# Nanobody substitutions against a four-helix bundle copper-binding protein

An aspartate sits on a helix of this four-helix bundle copper-binding protein from Planctomycetia, an acidic spot on a surface studded with lysines. The starting nanobody was placed over it and varied by single substitutions. All structures and binding outcomes here were computed, and none was measured in an assay.

Target sequence: MDRRNLLGALGAGAAGLVALGGTALAQQPHDHGKALDDCREVCGKAAHHCLEQLRKGGPNAEAHARAHEMTMDCQRFCSLAIDLTSSASPVAHHAHAACAEVCKECGEACDKVAGDKVMQDCAKTCREAEKHCRMMAKAGGHAH

Starting nanobody: EVQLVESGGGLVQAGGSLRLSCVASGITSGLDYMAWYRQPPGNERDWVATISDIGTSYADSVKGRFTVSRDNAKNTLYLQMNSLEPEDTATYYCWDPDTEIWGQGTLVTVSS

Backbone model:
Amino acid sequence: MDRRNLLGALGAGAAGLVALGGTALAQQPHDHGKALDDCREVCGKAAHHCLEQLRKGGPNAEAHARAHEMTMDCQRFCSLAIDLTSSASPVAHHAHAACAEVCKECGEACDKVAGDKVMQDCAKTCREAEKHCRMMAKAGGHAH
Amino acid sequence: EVQLVESGGGLVQAGGSLRLSCVASGITSGLDYMAWYRQPPGNERDWVATISDIGTSYADSVKGRFTVSRDNAKNTLYLQMNSLEPEDTATYYCWDPDTEIWGQGTLVTVSS
Repeated sequence: MDRRNLLGALGAGAAGLVALGGTALAQQPHDHGKALDDCREVCGKAAHHCLEQLRKGGPNAEAHARAHEMTMDCQRFCSLAIDLTSSASPVAHHAHAACAEVCKECGEACDKVAGDKVMQDCAKTCREAEKHCRMMAKAGGHAH
Repeated sequence: EVQLVESGGGLVQAGGSLRLSCVASGITSGLDYMAWYRQPPGNERDWVATISDIGTSYADSVKGRFTVSRDNAKNTLYLQMNSLEPEDTATYYCWDPDTEIWGQGTLVTVSS
């Protein structure tokens, strides 16, 4: 069952990018929604992980604190972008543009926690979400 | 299993340049997300730069002086380091999420 019925409806004319009237396709609407869902989930795990590391009092406290802040914010922007896309909002592309920038900054904050696989997985996932958000922001801007 | 081998380090005078290489083997996801880290003597490992499919990012201390790049045909990640300073002295490592163990790295020593 497609949890993104709106995205499926938008893809009825073409597979790949959510581009109005486009037939040249790089990506399916489900791939974008999955990327943001994955980013939200992984950021949630990374935020919890940062809190656990801070409670232990180990090294890299400042990096974990900053990464905690960014992973919490990244979840909020991913959720907003998902919600506006699901409601077919004409302003969804603004949420995607902002989400792309937050995902970039979150990825960098996670990178700064060296040698931490949870944070490195988060950083990679944030960059994938950033890629999809930038594509969606451009596609939605043409509909203005 | 991913294996990452760094090379290209050495002794260089302040203001000089070096290019580091990281040869990857066993990568199943390609070089779609890779990073450079460095560990100054007696200090924690610090992030230096990241390259992904959508671009690059750099720690503030190296912006404008270091450039990360990759050659997917050779499975090789590069770090071009210009205008080197004594504070850049460190062992440099490449890394991705599938790497489980830090390698030996490559030592860069910048003399004043």

Residues are numbered sequentially along each chain, not by an antibody scheme. That aspartate is the target's D111. Each mutant was compared with the parent sequence, meaning the best design up to that point.

## S29H

The binder's S29, in CDR1, had no lasting contact with the target. With histidine there, computed binding was essentially unchanged, and the parent stayed. H29 made no steady contact either, which probably explains the indifference.

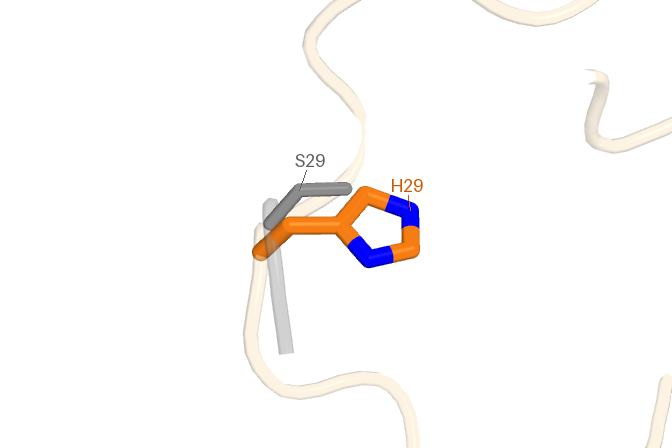
S29H with the old binder laid onto the new pose: the old side chain is gray and the new one orange, while target residues, blue in these close-ups, are too distant to be drawn. Dashes in these pictures mark polar contacts in a single prediction; the description keeps to bonds found in a majority of the models.

## P97H

In CDR3, P97 rested against the target's Q120, and its backbone hydrogen-bonded to K117. The histidine mutant came out behind in the prediction and was dropped. H97 kept the Q120 contact and hydrogen-bonded to the target's D121, but the K117 bond disappeared, as did contacts from the binder's Y33 to A123 and I54 to K131. The bulkier ring may have shifted the binder slightly.

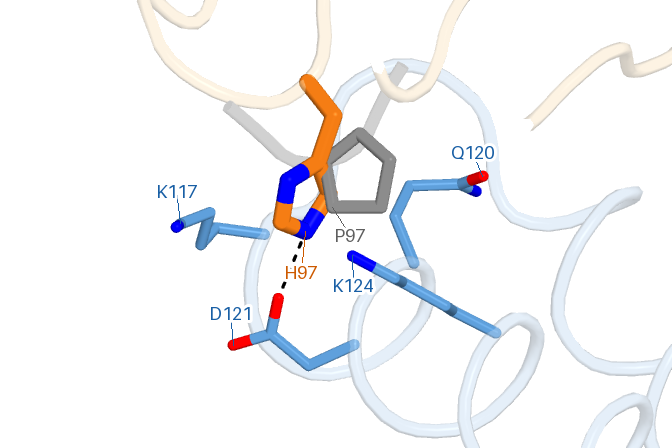
P97H with target residues K117, Q120, D121 and K124.

## D53P

D53, in CDR2, only grazed the target's K131. Proline lowered predicted affinity sharply and was rejected. No reliable binding arrangement emerged. With so little contact to lose, the likelier cause was proline's constraint on the loop backbone.

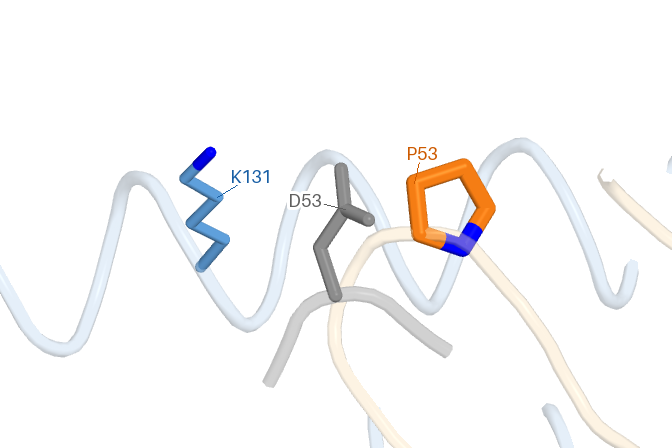
D53P with target residue K131.

## T50E

T50, at the base of CDR2, hydrogen-bonded to the target's D111 and lay against R127. Computed binding fell steeply with glutamate, so threonine stayed. The mutant could not be placed with confidence, plausibly because a hydrogen-bond donor had become a longer, negative side chain facing an aspartate.

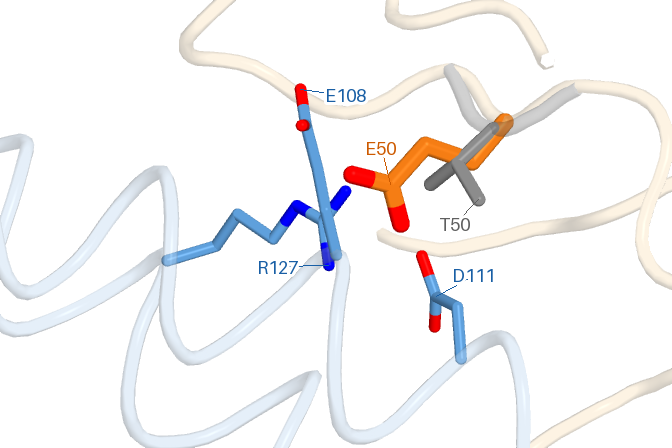
T50E laid onto the earlier design's pose, with target residues E108, D111 and R127.

## Y33F

Y33, in CDR1, also hydrogen-bonded to D111, while packing against the target's A123, K124 and R127. The phenylalanine mutant came out far behind in the prediction and was discarded. Its position on the target was uncertain. Only the hydroxyl had been removed, suggesting that the ring depended on this polar anchor.

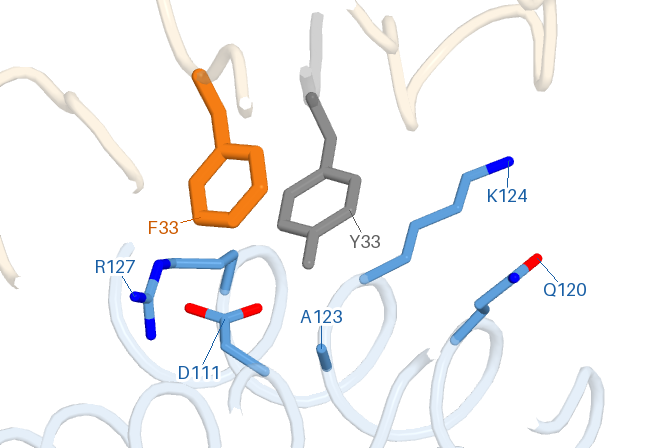
Y33F with target residues D111, Q120, A123, K124 and R127.

## P97D

Aspartate next replaced P97, the CDR3 contact with the target's K117 and Q120. Predicted affinity decreased, and proline remained. D97 touched K124 but lost both original contacts and sat near the target's D121, where the like charges probably repelled.

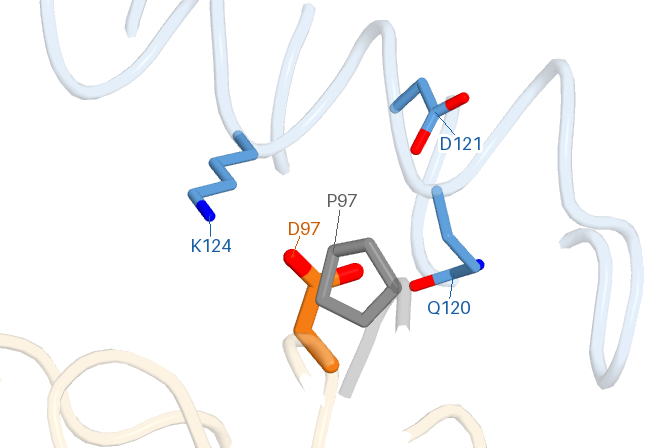
P97D with target residues Q120, D121 and K124.

## Y33E

Glutamate took the place of Y33, with its bond to D111 and its packing on A123, K124 and R127. The mutant came out about level in the prediction and was not adopted. E33 lay uncomfortably near D111, but it packed against K124 and formed a salt bridge with R127. That attraction may have made up for losing the tyrosine.

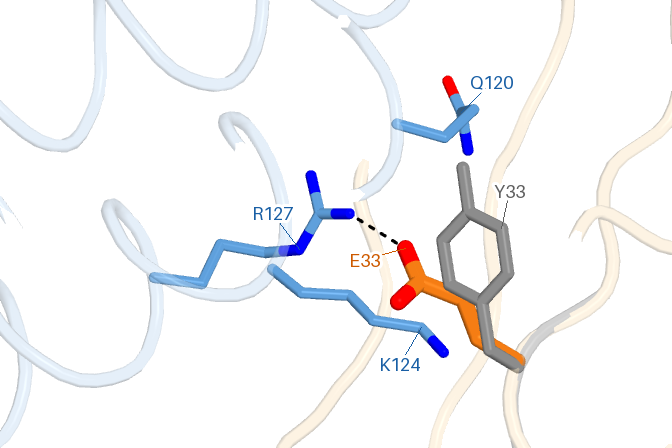
Y33E with the old binder laid onto the new pose, showing target residues Q120, K124 and R127.

## Y33K

The same tyrosine, lying between the target's acidic D111 and basic K124 and R127, was changed to lysine. Computed binding went down a long way, and the parent was kept. No dependable pose was found. Repulsion from the basic pair may have outweighed any attraction to D111.

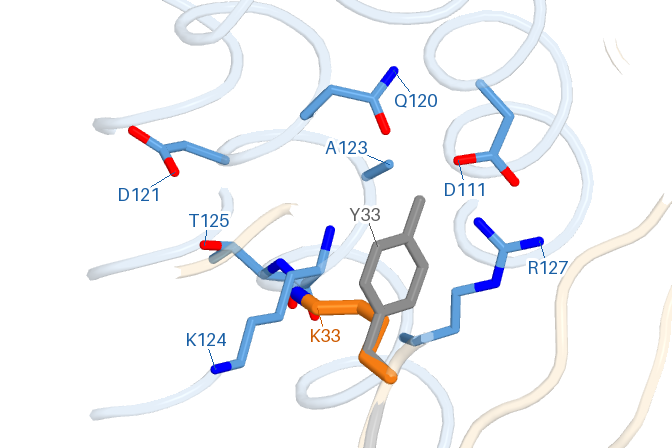
Y33K laid onto the earlier design's pose, with target residues D111, Q120, D121, A123, K124, T125 and R127.

## T50I

Isoleucine replaced T50, which had bonded to D111 and touched R127. A large decrease in predicted affinity ruled it out, and the complex had no well-defined arrangement. Isoleucine branches like threonine but is larger and lacks the hydroxyl, so it presumably crowded D111 without offering a partner.

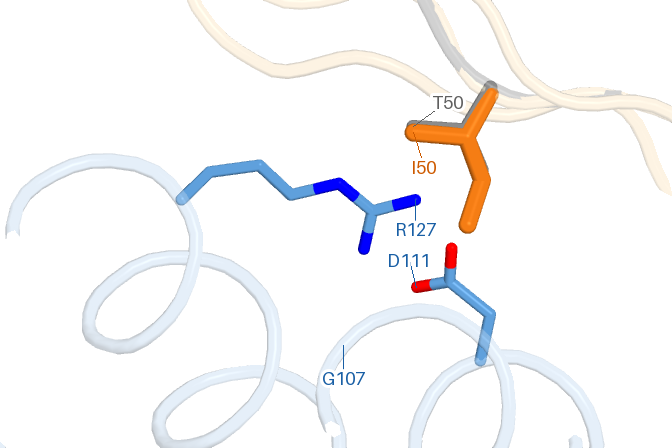
T50I laid onto the earlier design's pose, with target residues G107, D111 and R127.

## D53N

D53, with its glancing contact to the target's K131, became asparagine. Computed binding hardly moved, and aspartate was retained. N53 had no persistent contact, although others rearranged, including a new salt bridge from the binder's D98 to K117. Charge at position 53 seemed to matter little, consistent with proline having acted through the backbone.

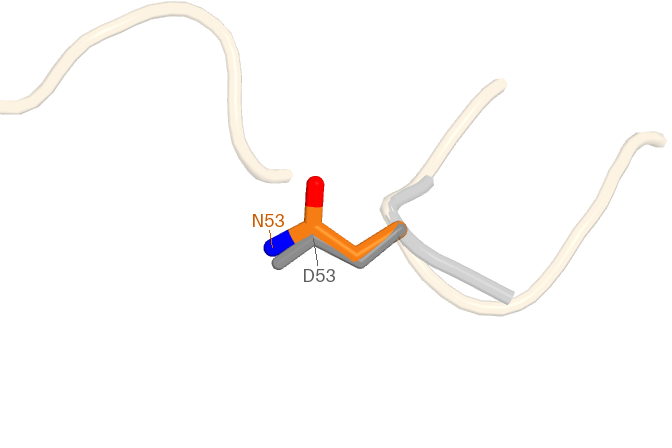
D53N with the old binder laid onto the new pose and no target residue near enough to draw.

## Y33R

Arginine was substituted for Y33, removing the hydroxyl at D111 and the ring beside A123, K124 and R127. This mutant fell far behind in the prediction and was set aside. R33 formed a salt bridge with the target's D121 but lay near the like-charged K117. The binder's T50 lost D111, and I54 lost E130 and K131, suggesting that the new pairing came at the cost of the original fit.

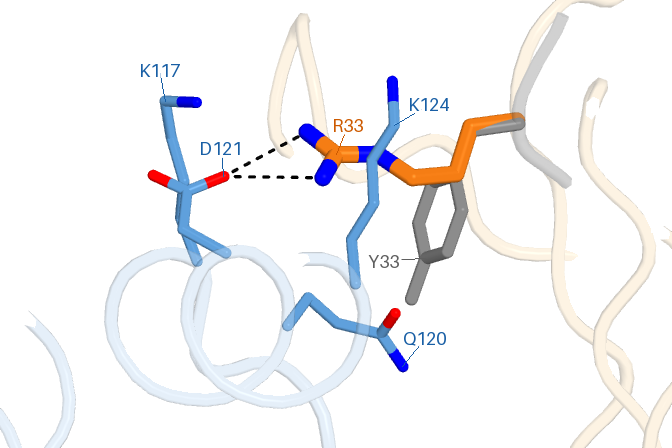
Y33R with the old binder laid onto the new pose, showing target residues K117, Q120, D121 and K124.

## S57G

S57, in CDR2, lay against the target's E108. With glycine, predicted affinity dropped heavily, so serine stayed. The mutant found no convincing placement. The lost contact hardly explains so large an effect, though added backbone flexibility may have contributed.

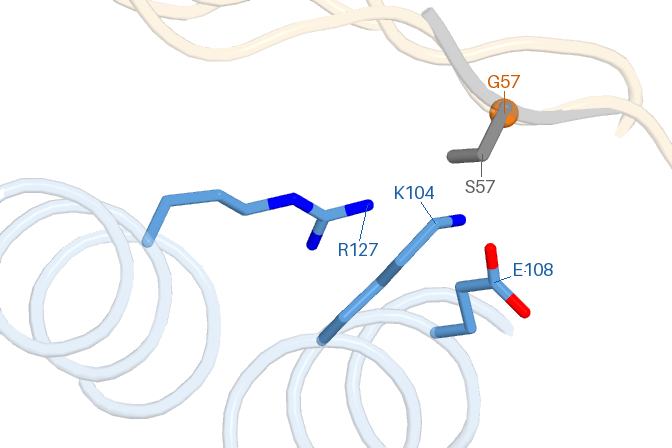
S57G laid onto the earlier design's pose, with target residues K104, E108 and R127.

## T50G

Glycine removed the T50 side chain that had met D111 and R127. Computed binding went down sharply, and the substitution was abandoned. Again no trustworthy pose resulted. Since glycine cannot crowd anything, the missing hydroxyl looked like the common factor at this position.

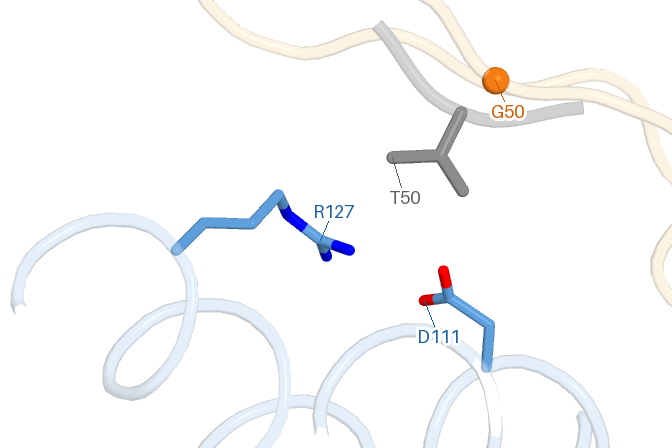
T50G with target residues D111 and R127.

## S52Q

S52, in CDR2, just brushed the target's R127. The glutamine mutant came out ahead in the prediction and became the parent sequence. Q52 packed against K124 and R127 and hydrogen-bonded to the backbone of K124. Its extra length apparently let it reach a helix that serine could scarcely touch. Nearby, the binder's Y33 traded A123 for Q120, and I54 traded E130 for E128.

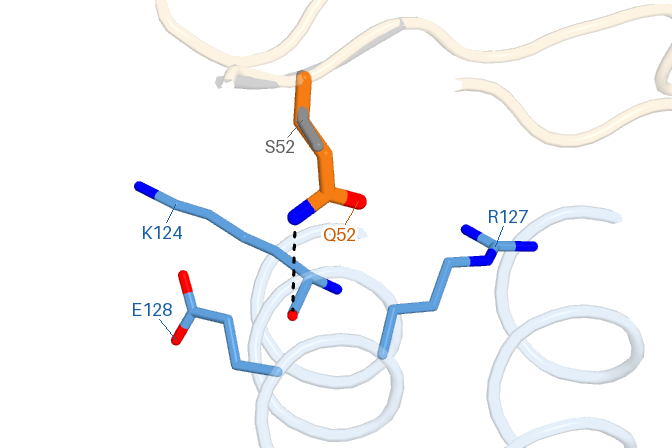
S52Q with the old binder laid onto the new pose, showing target residues K124, R127 and E128.

## P97N

In the new parent, P97 simply packed against the target's Q120. Asparagine increased predicted affinity and was carried forward alongside S52Q. N97 lay against K117 and Q120 and hydrogen-bonded to D121, while the binder's Y33 gained a bond to R127. The binder's D98 lost both a salt bridge to K117 and a like-charge approach to D121.

Histidine had also bonded to D121, so that bond alone was no explanation. A compact, neutral amide may have avoided histidine's bulk and aspartate's charge, although those two were tested on the earlier parent.

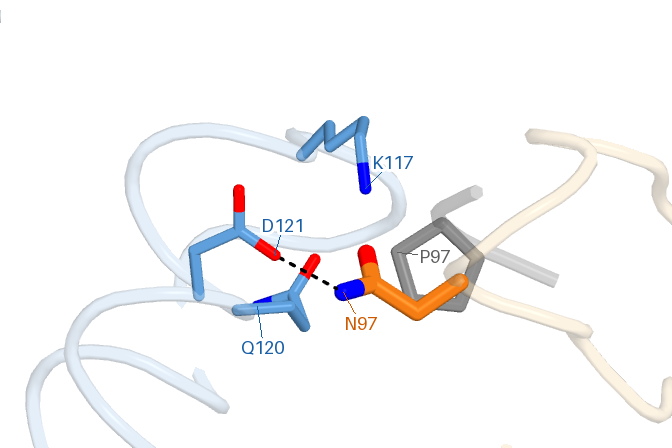
P97N with target residues K117, Q120 and D121.

## T50S

T50, still hydrogen-bonded to the target's D111, was changed to serine. Computed binding went up, and the mutant became the parent. S50 kept the same bond, which glutamate, isoleucine and glycine could not supply. The contacts do not explain the gain, though shedding the methyl group may have eased the fit.

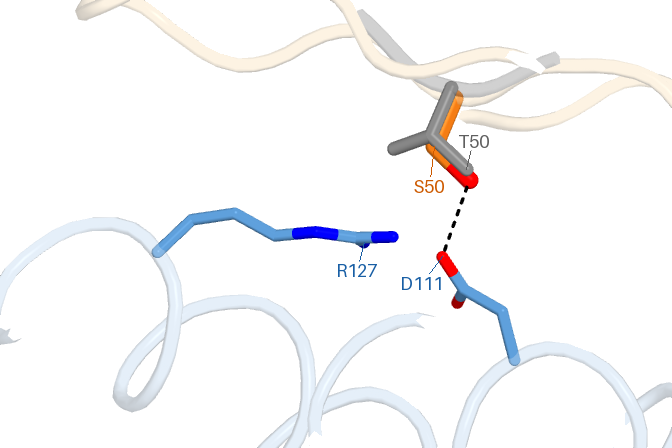
T50S with target residues D111 and R127.

## Q52H

Histidine replaced Q52, which touched the target's K124 and bonded to its backbone. Predicted affinity went down, so glutamine was kept. H52 still touched K124 but lacked the backbone bond, perhaps because a rigid ring could not reach as the flexible amide did. The binder's D53 gained a salt bridge to K124 but approached the acidic E128, while W47 lost a bond to D111 and I54 lost K131.

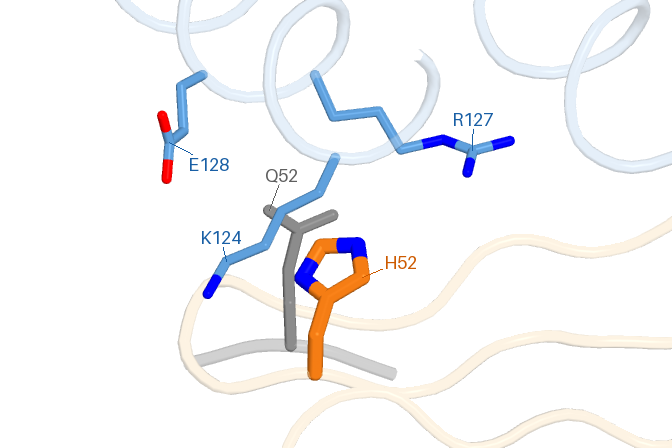
Q52H with target residues K124, R127 and E128.

## Y33F in the updated parent

Y33 now hydrogen-bonded to both D111 and R127 and packed against Q120 and K124. Phenylalanine came out far behind in the prediction, leaving the parent in place. F33 preserved the packing but neither bond. The binder's W47 also lost its bond to D111 and its contact with E108, and D32 lost a salt bridge to K124. The hydroxyl therefore seemed to steady the surrounding interface too.

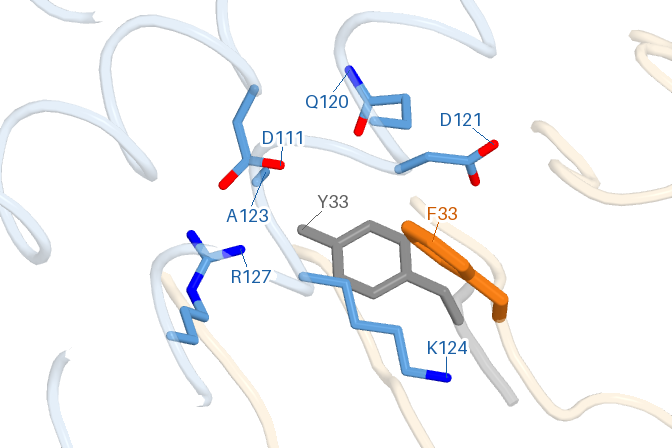
Y33F with target residues D111, Q120, D121, A123, K124 and R127.

## The resulting design

The best design combined S52Q, P97N and T50S. It came out far ahead of the start in the prediction, with a confidently modelled interface.

Final nanobody: EVQLVESGGGLVQAGGSLRLSCVASGITSGLDYMAWYRQPPGNERDWVASIQDIGTSYADSVKGRFTVSRDNAKNTLYLQMNSLEPEDTATYYCWDNDTEIWGQGTLVTVSS

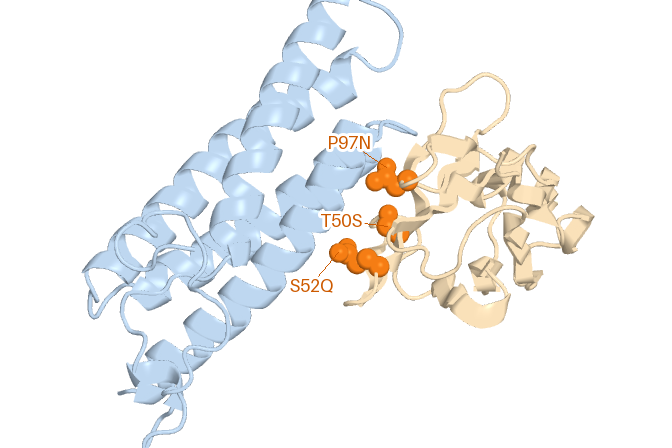
The whole final complex, with the target pale blue, the binder pale orange and the side chains that differ from the start as orange spheres.

## What this target wants

The predictions favored surrounding the target's D111 with neutral hydrogen-bond donors. The binder's Y33, W47 and S50 all bonded to it, and Y37 held its backbone. Position 50 did best with a small hydroxyl side chain. Position 33 favored tyrosine, which bridged D111 and R127, although glutamate was tolerated in the starting design.

Along the helix carrying the target's D121 and K124, amides were preferred: glutamine at binder position 52 and asparagine at 97. The framework residues Y37, W47 and W102 supplied aromatic packing from the target's E108 to G115, but were never varied.

The predictions disfavored phenylalanine or a positive charge at binder position 33, losing the hydroxyl at 50, histidine at 52, histidine or aspartate at 97, proline at 53 and glycine at 57.